# Fitting a nanobody to a DUF7793 protein, side chain by side chain

A proline sits at the head of a helix on our target, a DUF7793 domain-containing protein from *Sorangium cellulosum*, with a leucine beside it. The site continues along that helix and across to a stretch bearing a lysine and two arginines. The binder is a nanobody, numbered sequentially along its chain. Nothing here has been made or tested: structures and binding effects alike are predictions.

The target: MENSTAVTFSSGRVWLDDANGIVRVEFAPGTHQTLDVAREVIAGINSVIGGLRRPVLVDLTHVKVIERDARSFYGSPEATASWPAVAMLADSPLSTTIANIWLAVFSAIHGKRAKPYKIFSDEAAAVEWLKGFRS

The starting nanobody: QVKLQESGGGLVQPGGSLRLSCASSVPISRFYTMGWYRQAPGKQRELVAGILSDRFTFYADSVKGRFTISRDDAKNTVFLQMNSLTTEDTAVYYCNALELLPSGYPAYWGQGTQVTVSS

Here is the predicted structure of the unmutated complex.
Amino acid sequence: MENSTAVTFSSGRVWLDDANGIVRVEFAPGTHQTLDVAREVIAGINSVIGGLRRPVLVDLTHVKVIERDARSFYGSPEATASWPAVAMLADSPLSTTIANIWLAVFSAIHGKRAKPYKIFSDEAAAVEWLKGFRS
Amino acid sequence: QVKLQESGGGLVQPGGSLRLSCASSVPISRFYTMGWYRQAPGKQRELVAGILSDRFTFYADSVKGRFTISRDDAKNTVFLQMNSLTTEDTAVYYCNALELLPSGYPAYWGQGTQVTVSS
Repeated sequence: MENSTAVTFSSGRVWLDDANGIVRVEFAPGTHQTLDVAREVIAGINSVIGGLRRPVLVDLTHVKVIERDARSFYGSPEATASWPAVAMLADSPLSTTIANIWLAVFSAIHGKRAKPYKIFSDEAAAVEWLKGFRS
Repeated sequence: QVKLQESGGGLVQPGGSLRLSCASSVPISRFYTMGWYRQAPGKQRELVAGILSDRFTFYADSVKGRFTISRDDAKNTVFLQMNSLTTEDTAVYYCNALELLPSGYPAYWGQGTQVTVSS
């Protein structure tokens, strides 16, 4: 059973891209990843995914900073989701830094059996890569 | 004007070690992040390691466990300790700093230092 197809929050939105079978996350320009934003992001993804395992595409190109407590939250069991893969879009030194912080946080809690995470600068390549993980 | 100067590159045998330094002309406390990128011939420049002002570190998967980034704010310098080097580590290594300003997010780059791993 499909859940909500879209969730909008103050700093962005999460939605189901039915044509590609993936969940998409985007942020408002200049977003600070505070703890409140991080909680909304995870809750939004989980709501849109529902009980289905869907790969996720996160567009980080508009994110300005990730705060210490948001960083800690993403590394907690609460933020763990049942998604098979995550692609992150990054196109600048700033967004590349944000993506790699996220990667480092996720790697610490998943160890050597971490879920596939990958950084892309090309959205089409990211979507194509994610299609391999649809269930 | 922000200037970043790398040093410590050179020729080393596989399994060897090198330590790179990046000296900044301004206090490194100004930067949100500092780090190292590398570019091998015919390849895109890629992130190697980074360190935030609160000393949180992150690494490319290919170097994790072998490389260690650190910072010395009193000396305005960032270091990259590279151990267990392989030929795949051969590249020009660039120091990078990222500043968060109201006017934008400028990135600063050093001139690069060559690291060559060859028997």

At the outset, the nanobody's CDR3 loop covers the target's P93, L94, K64 and V65. CDR2 lies along the helix from T97 to V105 and reaches R68 and R71, while CDR1 meets V65, T97 and I98. Each new design is compared with the best so far, the incumbent.

## 1. What happens when three aromatics change together?

Changing F to L at position 56, F to M at 58 and Y to W at 105 is predicted to weaken binding greatly. In CDR2, F56 lies against the target's R71, I101, A104 and V105, and F58 against its T97, N100 and I101. In CDR3, Y105 rests on target K64 and L94. The variant has no reliable pose, so the loss cannot be traced to any one change.

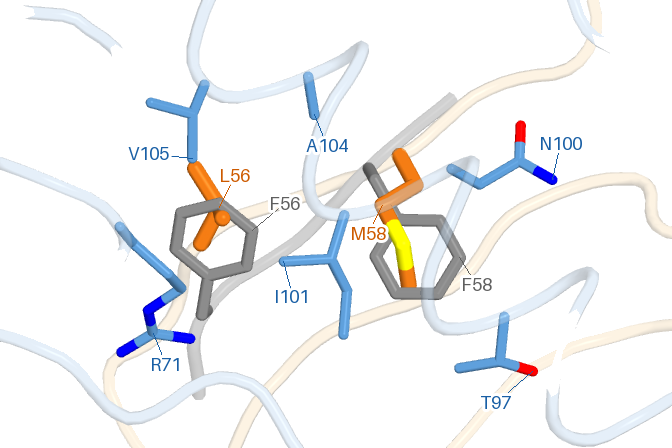
F to M at 58 and F to L at 56 near target R71, T97, N100, I101, A104 and V105, with old side chains gray, new ones orange and target residues blue. Dashes in these pictures mark polar contacts in a single prediction; the text goes by what most predictions agree on, which may be fewer bonds.

## 2. How do two new rings and an arginine fare?

With L to F at position 52, L to Y at 98 and Y to R at 105, the design is far less likely to bind, by the model. The incumbent's L52 in CDR2 touches target I101, and its L98 in CDR3 covers P93 and L94. Larger rings might crowd these spots, and arginine might be repelled by target K64, but the model cannot place the variant with confidence.

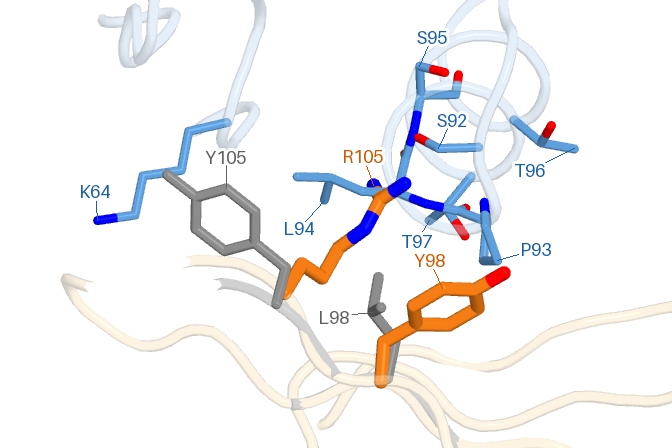
Y to R at 105 and L to Y at 98, laid onto the earlier pose near target K64, P93, L94 and T97.

## 3. Can valine stand in for phenylalanine in CDR2?

F to V at position 56, on its own, is predicted to weaken binding sharply, and no trustworthy pose remains. Valine is hydrophobic too, but short and branched. It probably cannot span the surface from target R71 to V105 as the flat ring does.

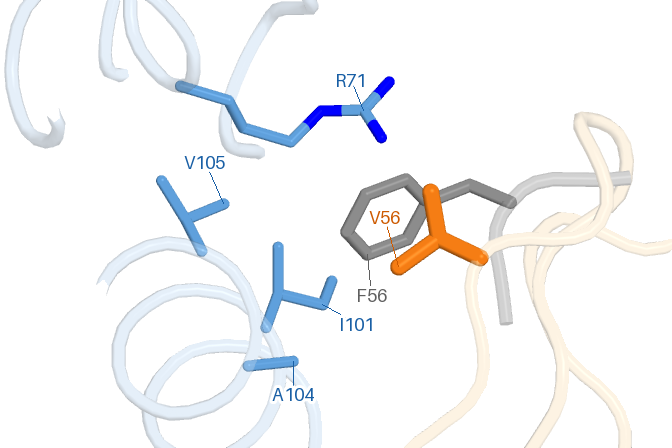
F to V at 56, beside target R71, I101, A104 and V105.

## 4. Does one methyl group in CDR1 matter?

T to S at position 33 makes the design more likely to bind, by the model. The threonine presses on target T97, whereas serine only grazes it, and the nanobody's framework L47 gains a contact with target T96. Removing the methyl may let the surfaces settle together more comfortably. This design becomes the incumbent.

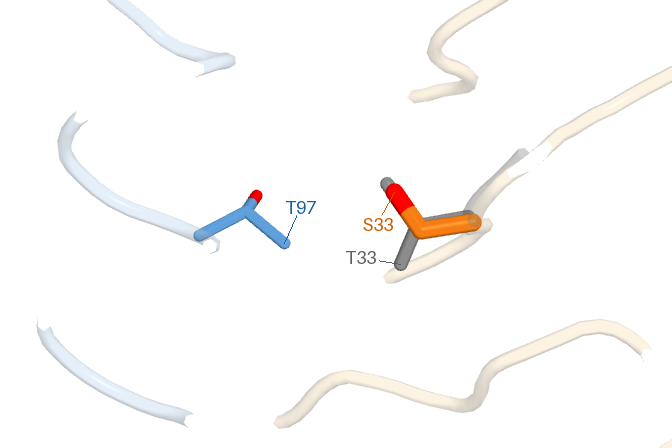
T to S at 33, next to target T97.

## 5. What about one change in each loop?

Y to W at position 32, D to Y at 54 and L to T at 98 bring a large predicted weakening of binding. In the incumbent, CDR1's Y32 lies on target V65 and hydrogen-bonds to the backbone of I66. CDR2's D54 forms a salt bridge with target R71, and L98 covers P93, L94 and T97. Tyrosine cannot supply the aspartate's charge, but all three anchors change at once and the pose is too uncertain to assign blame.

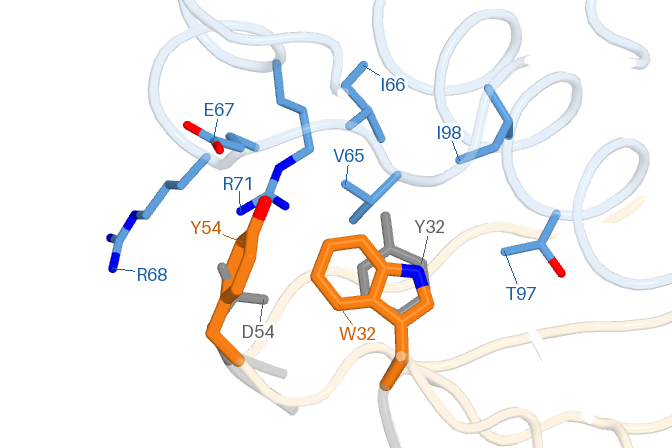
Y to W at 32 and D to Y at 54, laid onto the earlier pose near target V65, I66, R68 and R71.

## 6. What does reshaping the surface around the proline do?

The model finds binding less likely after S to A at position 33, L to I at 98 and A to H at 107. Alanine brushes target T97 much as serine does. Isoleucine keeps target P93 and L94 but lets go of T97, while the histidine in CDR3 adds L94 to alanine's contact with P93. These contacts do not reveal which change is costly, and none is kept.

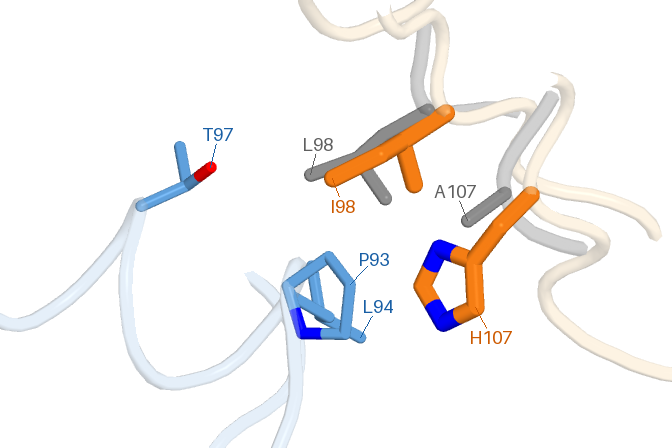
L to I at 98 and A to H at 107, by target P93, L94 and T97.

## 7. What does the isoleucine do alone?

L to I at position 98 leaves predicted binding about the same. It again holds target P93 and L94 without T97, and the nanobody's Y32 picks up L94. Either aliphatic shape seems to fit, which suggests the previous loss involves position 33, position 107 or the combination. The incumbent keeps its leucine.

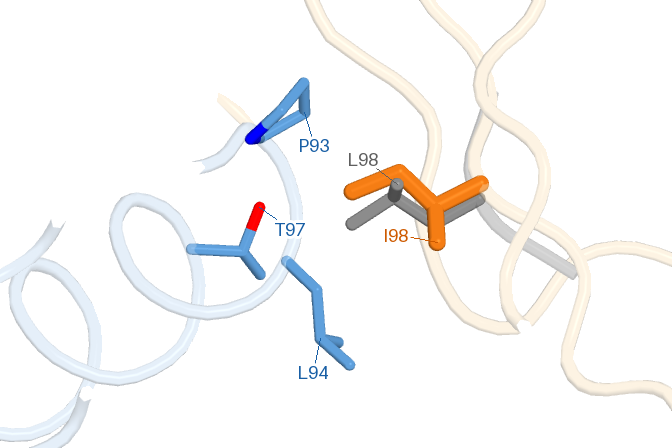
L to I at 98, against target P93, L94 and T97.

## 8. Does the hydroxyl between the two phenylalanines count?

With T to V at position 57, the design is about as likely to bind as before, by the model. Valine replaces a hydroxyl with a methyl, and both side chains make only glancing contact with target A104. This CDR2 position probably sits too far out to matter much, and the change is dropped.

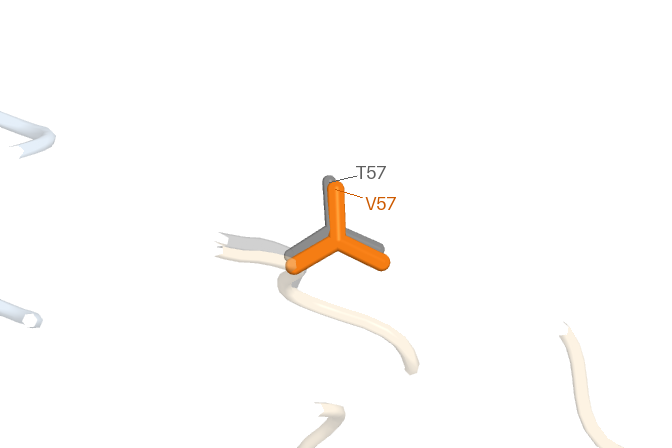
T to V at 57, with no target residue close enough to draw.

## 9. What if isoleucine comes with two changes off the interface?

Together, R to G at position 55, L to I at 98 and P to A at 106 are predicted to strengthen binding. Neither 55 in CDR2 nor 106 in CDR3 holds a lasting target contact, before or after, and isoleucine again covers target P93 and L94.

The contacts around target K64 do change: the nanobody's L100 now rests against it and L101 makes a backbone hydrogen bond to it, while Y105 loses touch. Removing proline may let CDR3 adjust, and removing arginine may ease repulsion from the target's arginines, but neither is tested alone. All three changes enter the new incumbent.

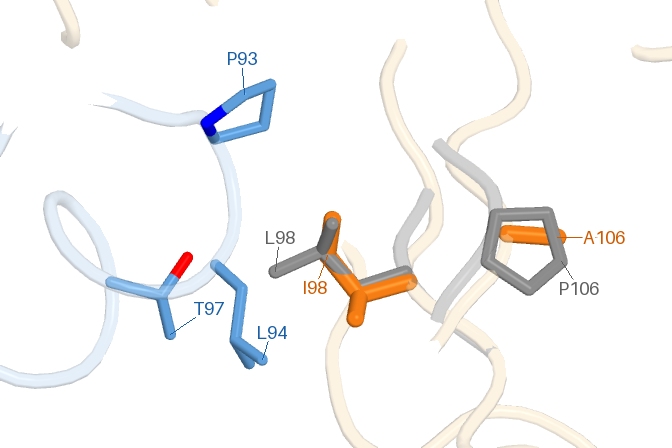
L to I at 98 and P to A at 106, with target P93, L94 and T97.

## 10. Does histidine suit the spot facing the proline?

I to H at position 98 is predicted to weaken binding. Histidine keeps target P93 and L94 and adds a hydrogen bond to the L94 backbone, while the nanobody's framework Y37 bonds to the backbone of P93. However, its A107 leaves P93, and its L47 moves from target T96 to N100. The polar ring appears to disturb the fit by more than the new bonds repay.

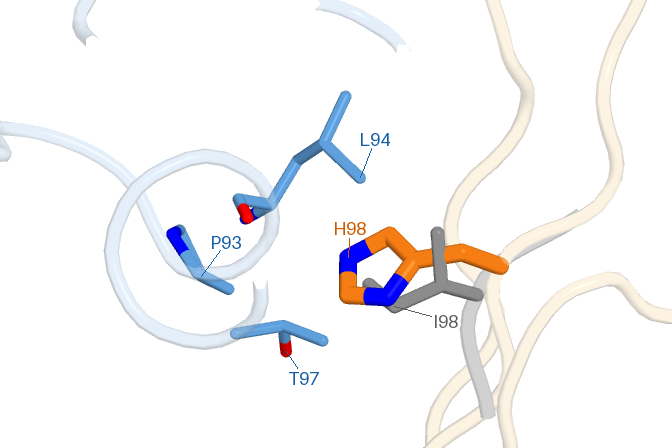
I to H at 98, facing target P93, L94 and T97.

## 11. How do three nonpolar replacements behave?

The design with D to V at position 54, G to P at 104 and Y to L at 105 is much less likely to bind, by the model. Valine cannot reproduce D54's salt bridges to target R68 and R71. Proline restricts the CDR3 backbone where glycine skims target K64, and leucine replaces the ring lying on L94. Any of these could contribute, and there is no dependable pose to consult.

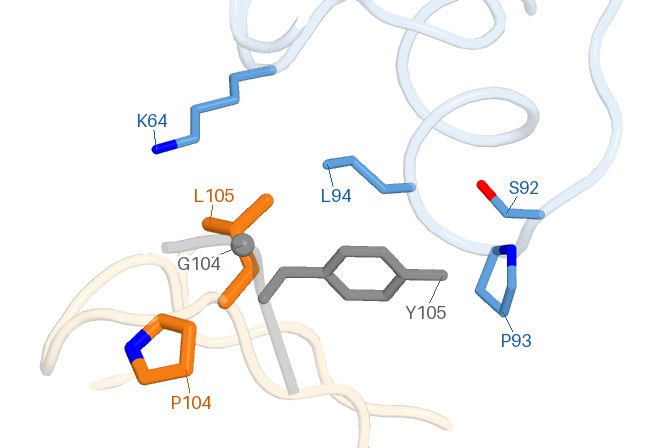
Y to L at 105 and G to P at 104, near target K64, P93 and L94.

## 12. How particular is the tip of CDR3?

Predicted binding hardly moves with L to V at position 101, P to Q at 102 and S to R at 103. Valine preserves the hydrogen bond to target K64, as expected for a bond made by the backbone. Glutamine grazes K64 just as proline does, and arginine loses serine's faint contact with it. These side chains seem to contribute little, and the incumbent stays.

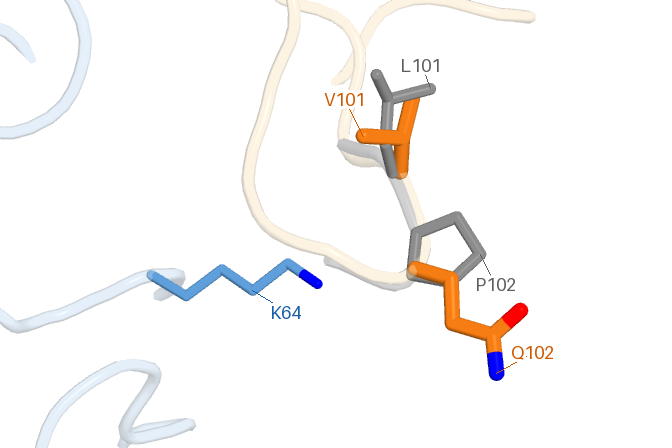
L to V at 101 and P to Q at 102, beside target K64.

## 13. And tyrosine facing the proline?

I to Y at position 98 is predicted to weaken binding severely. Tyrosine lies on target P93 and L94 and hydrogen-bonds to both backbones, and the nanobody's Y37 bonds to P93 and T97. Yet its Y32 loses the target's I98, and its A107 again loses P93. As with histidine, extra hydrogen bonds accompany a poorer result, suggesting that a bulky polar ring displaces its neighbors here.

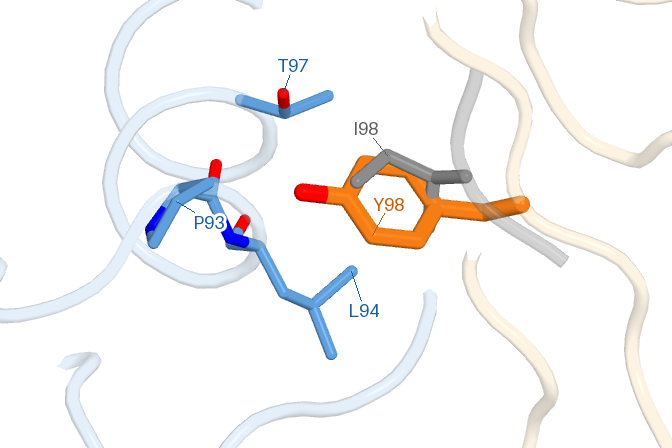
I to Y at 98, facing target P93, L94 and T97.

## 14. What comes of swapping two tyrosines and an aspartate?

After Y to G at position 32, D to N at 54 and Y to E at 105, the model considers binding far less likely and settles on no convincing pose. Glycine removes the ring that covers target V65 and I98. Asparagine keeps aspartate's shape without its charge, and glutamate puts a charge where tyrosine meets the hydrophobic L94 of the target. Their separate costs are unknown.

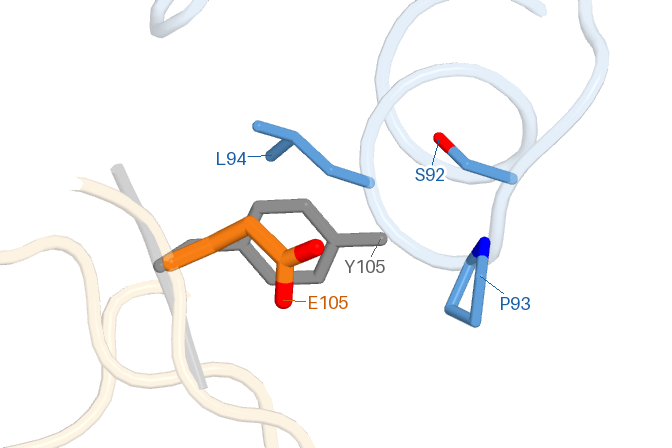
Y to E at 105, laid onto the earlier pose near target S92, P93 and L94.

## 15. What happens with two fewer rings and an added acid?

F to T at position 58, L to E at 100 and Y to L at 105 are predicted to weaken binding substantially. The nanobody shifts on the target. Position 58 moves from target T97, N100 and I101 to A104 and V105, and position 100 leaves K64 and V65 to hydrogen-bond with target H32. The new leucine touches target K64, V65, L94 and I98, while the nanobody's L52 loses I101. The fresh contacts apparently do not make up for the original fit.

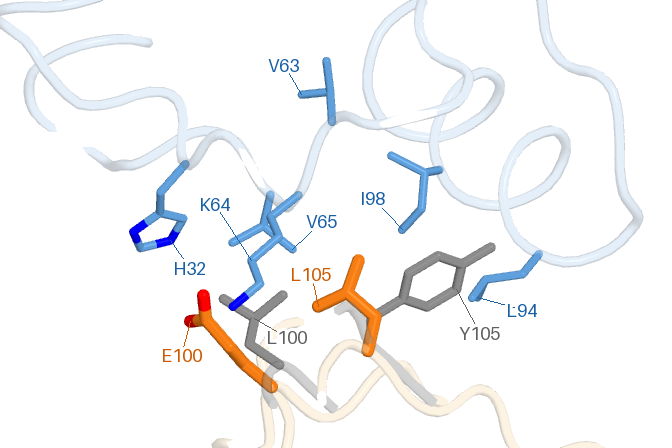
Y to L at 105 and L to E at 100, with the old binder laid onto the new pose near target H32, K64, V65, L94 and I98.

## 16. Can serine take the aspartate's place?

D to S at position 54 makes the design far less likely to bind, by the model. Both salt bridges to target R68 and R71 give way to slight contact, and the nanobody's Y32 loses its hydrogen bond to the I66 backbone. This single change points to the negative charge as important, consistent with the poor predictions for every design that replaces D54.

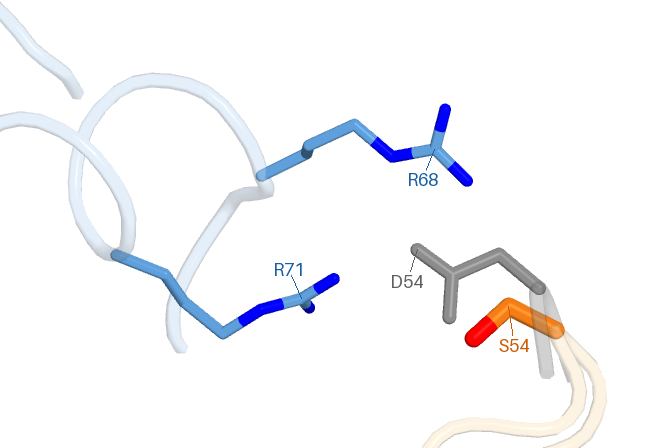
D to S at 54, opposite target R68 and R71.

## What does this target want?

The best design is number 9, which carries T to S at position 33, R to G at 55, L to I at 98 and P to A at 106. By the model, it is far more likely to bind than the starting nanobody, and its interface is predicted with confidence.

Its sequence: QVKLQESGGGLVQPGGSLRLSCASSVPISRFYSMGWYRQAPGKQRELVAGILSDGFTFYADSVKGRFTISRDDAKNTVFLQMNSLTTEDTAVYYCNAIELLPSGYAAYWGQGTQVTVSS

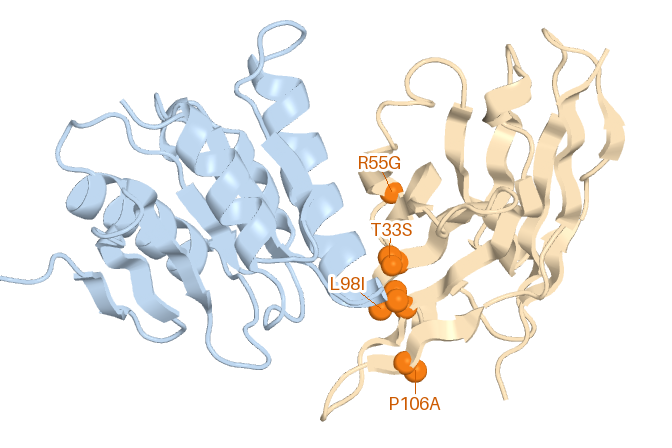
The final complex, with the target pale blue, the nanobody pale orange and side chains that differ from the start as orange spheres.

The predictions favor an aspartate at nanobody position 54, paired with target R68 and R71, and a broad phenylalanine at 56 over target I101, A104 and V105. At 98 they favor leucine or isoleucine against target P93 and L94, with the nanobody's A107 and W109 also meeting that proline. Serine is preferred to threonine at 33.

The nanobody's Y32, L52, F58, L100 and Y105 provide further packing and look worth keeping, though they change only in groups. CDR3 also makes a backbone hydrogen bond to target K64, while position 57 and the side chains at 101 to 103 appear tolerant.

The predictions argue against neutralizing position 54, shrinking the ring at 56, or putting a polar ring at 98, even one that adds hydrogen bonds.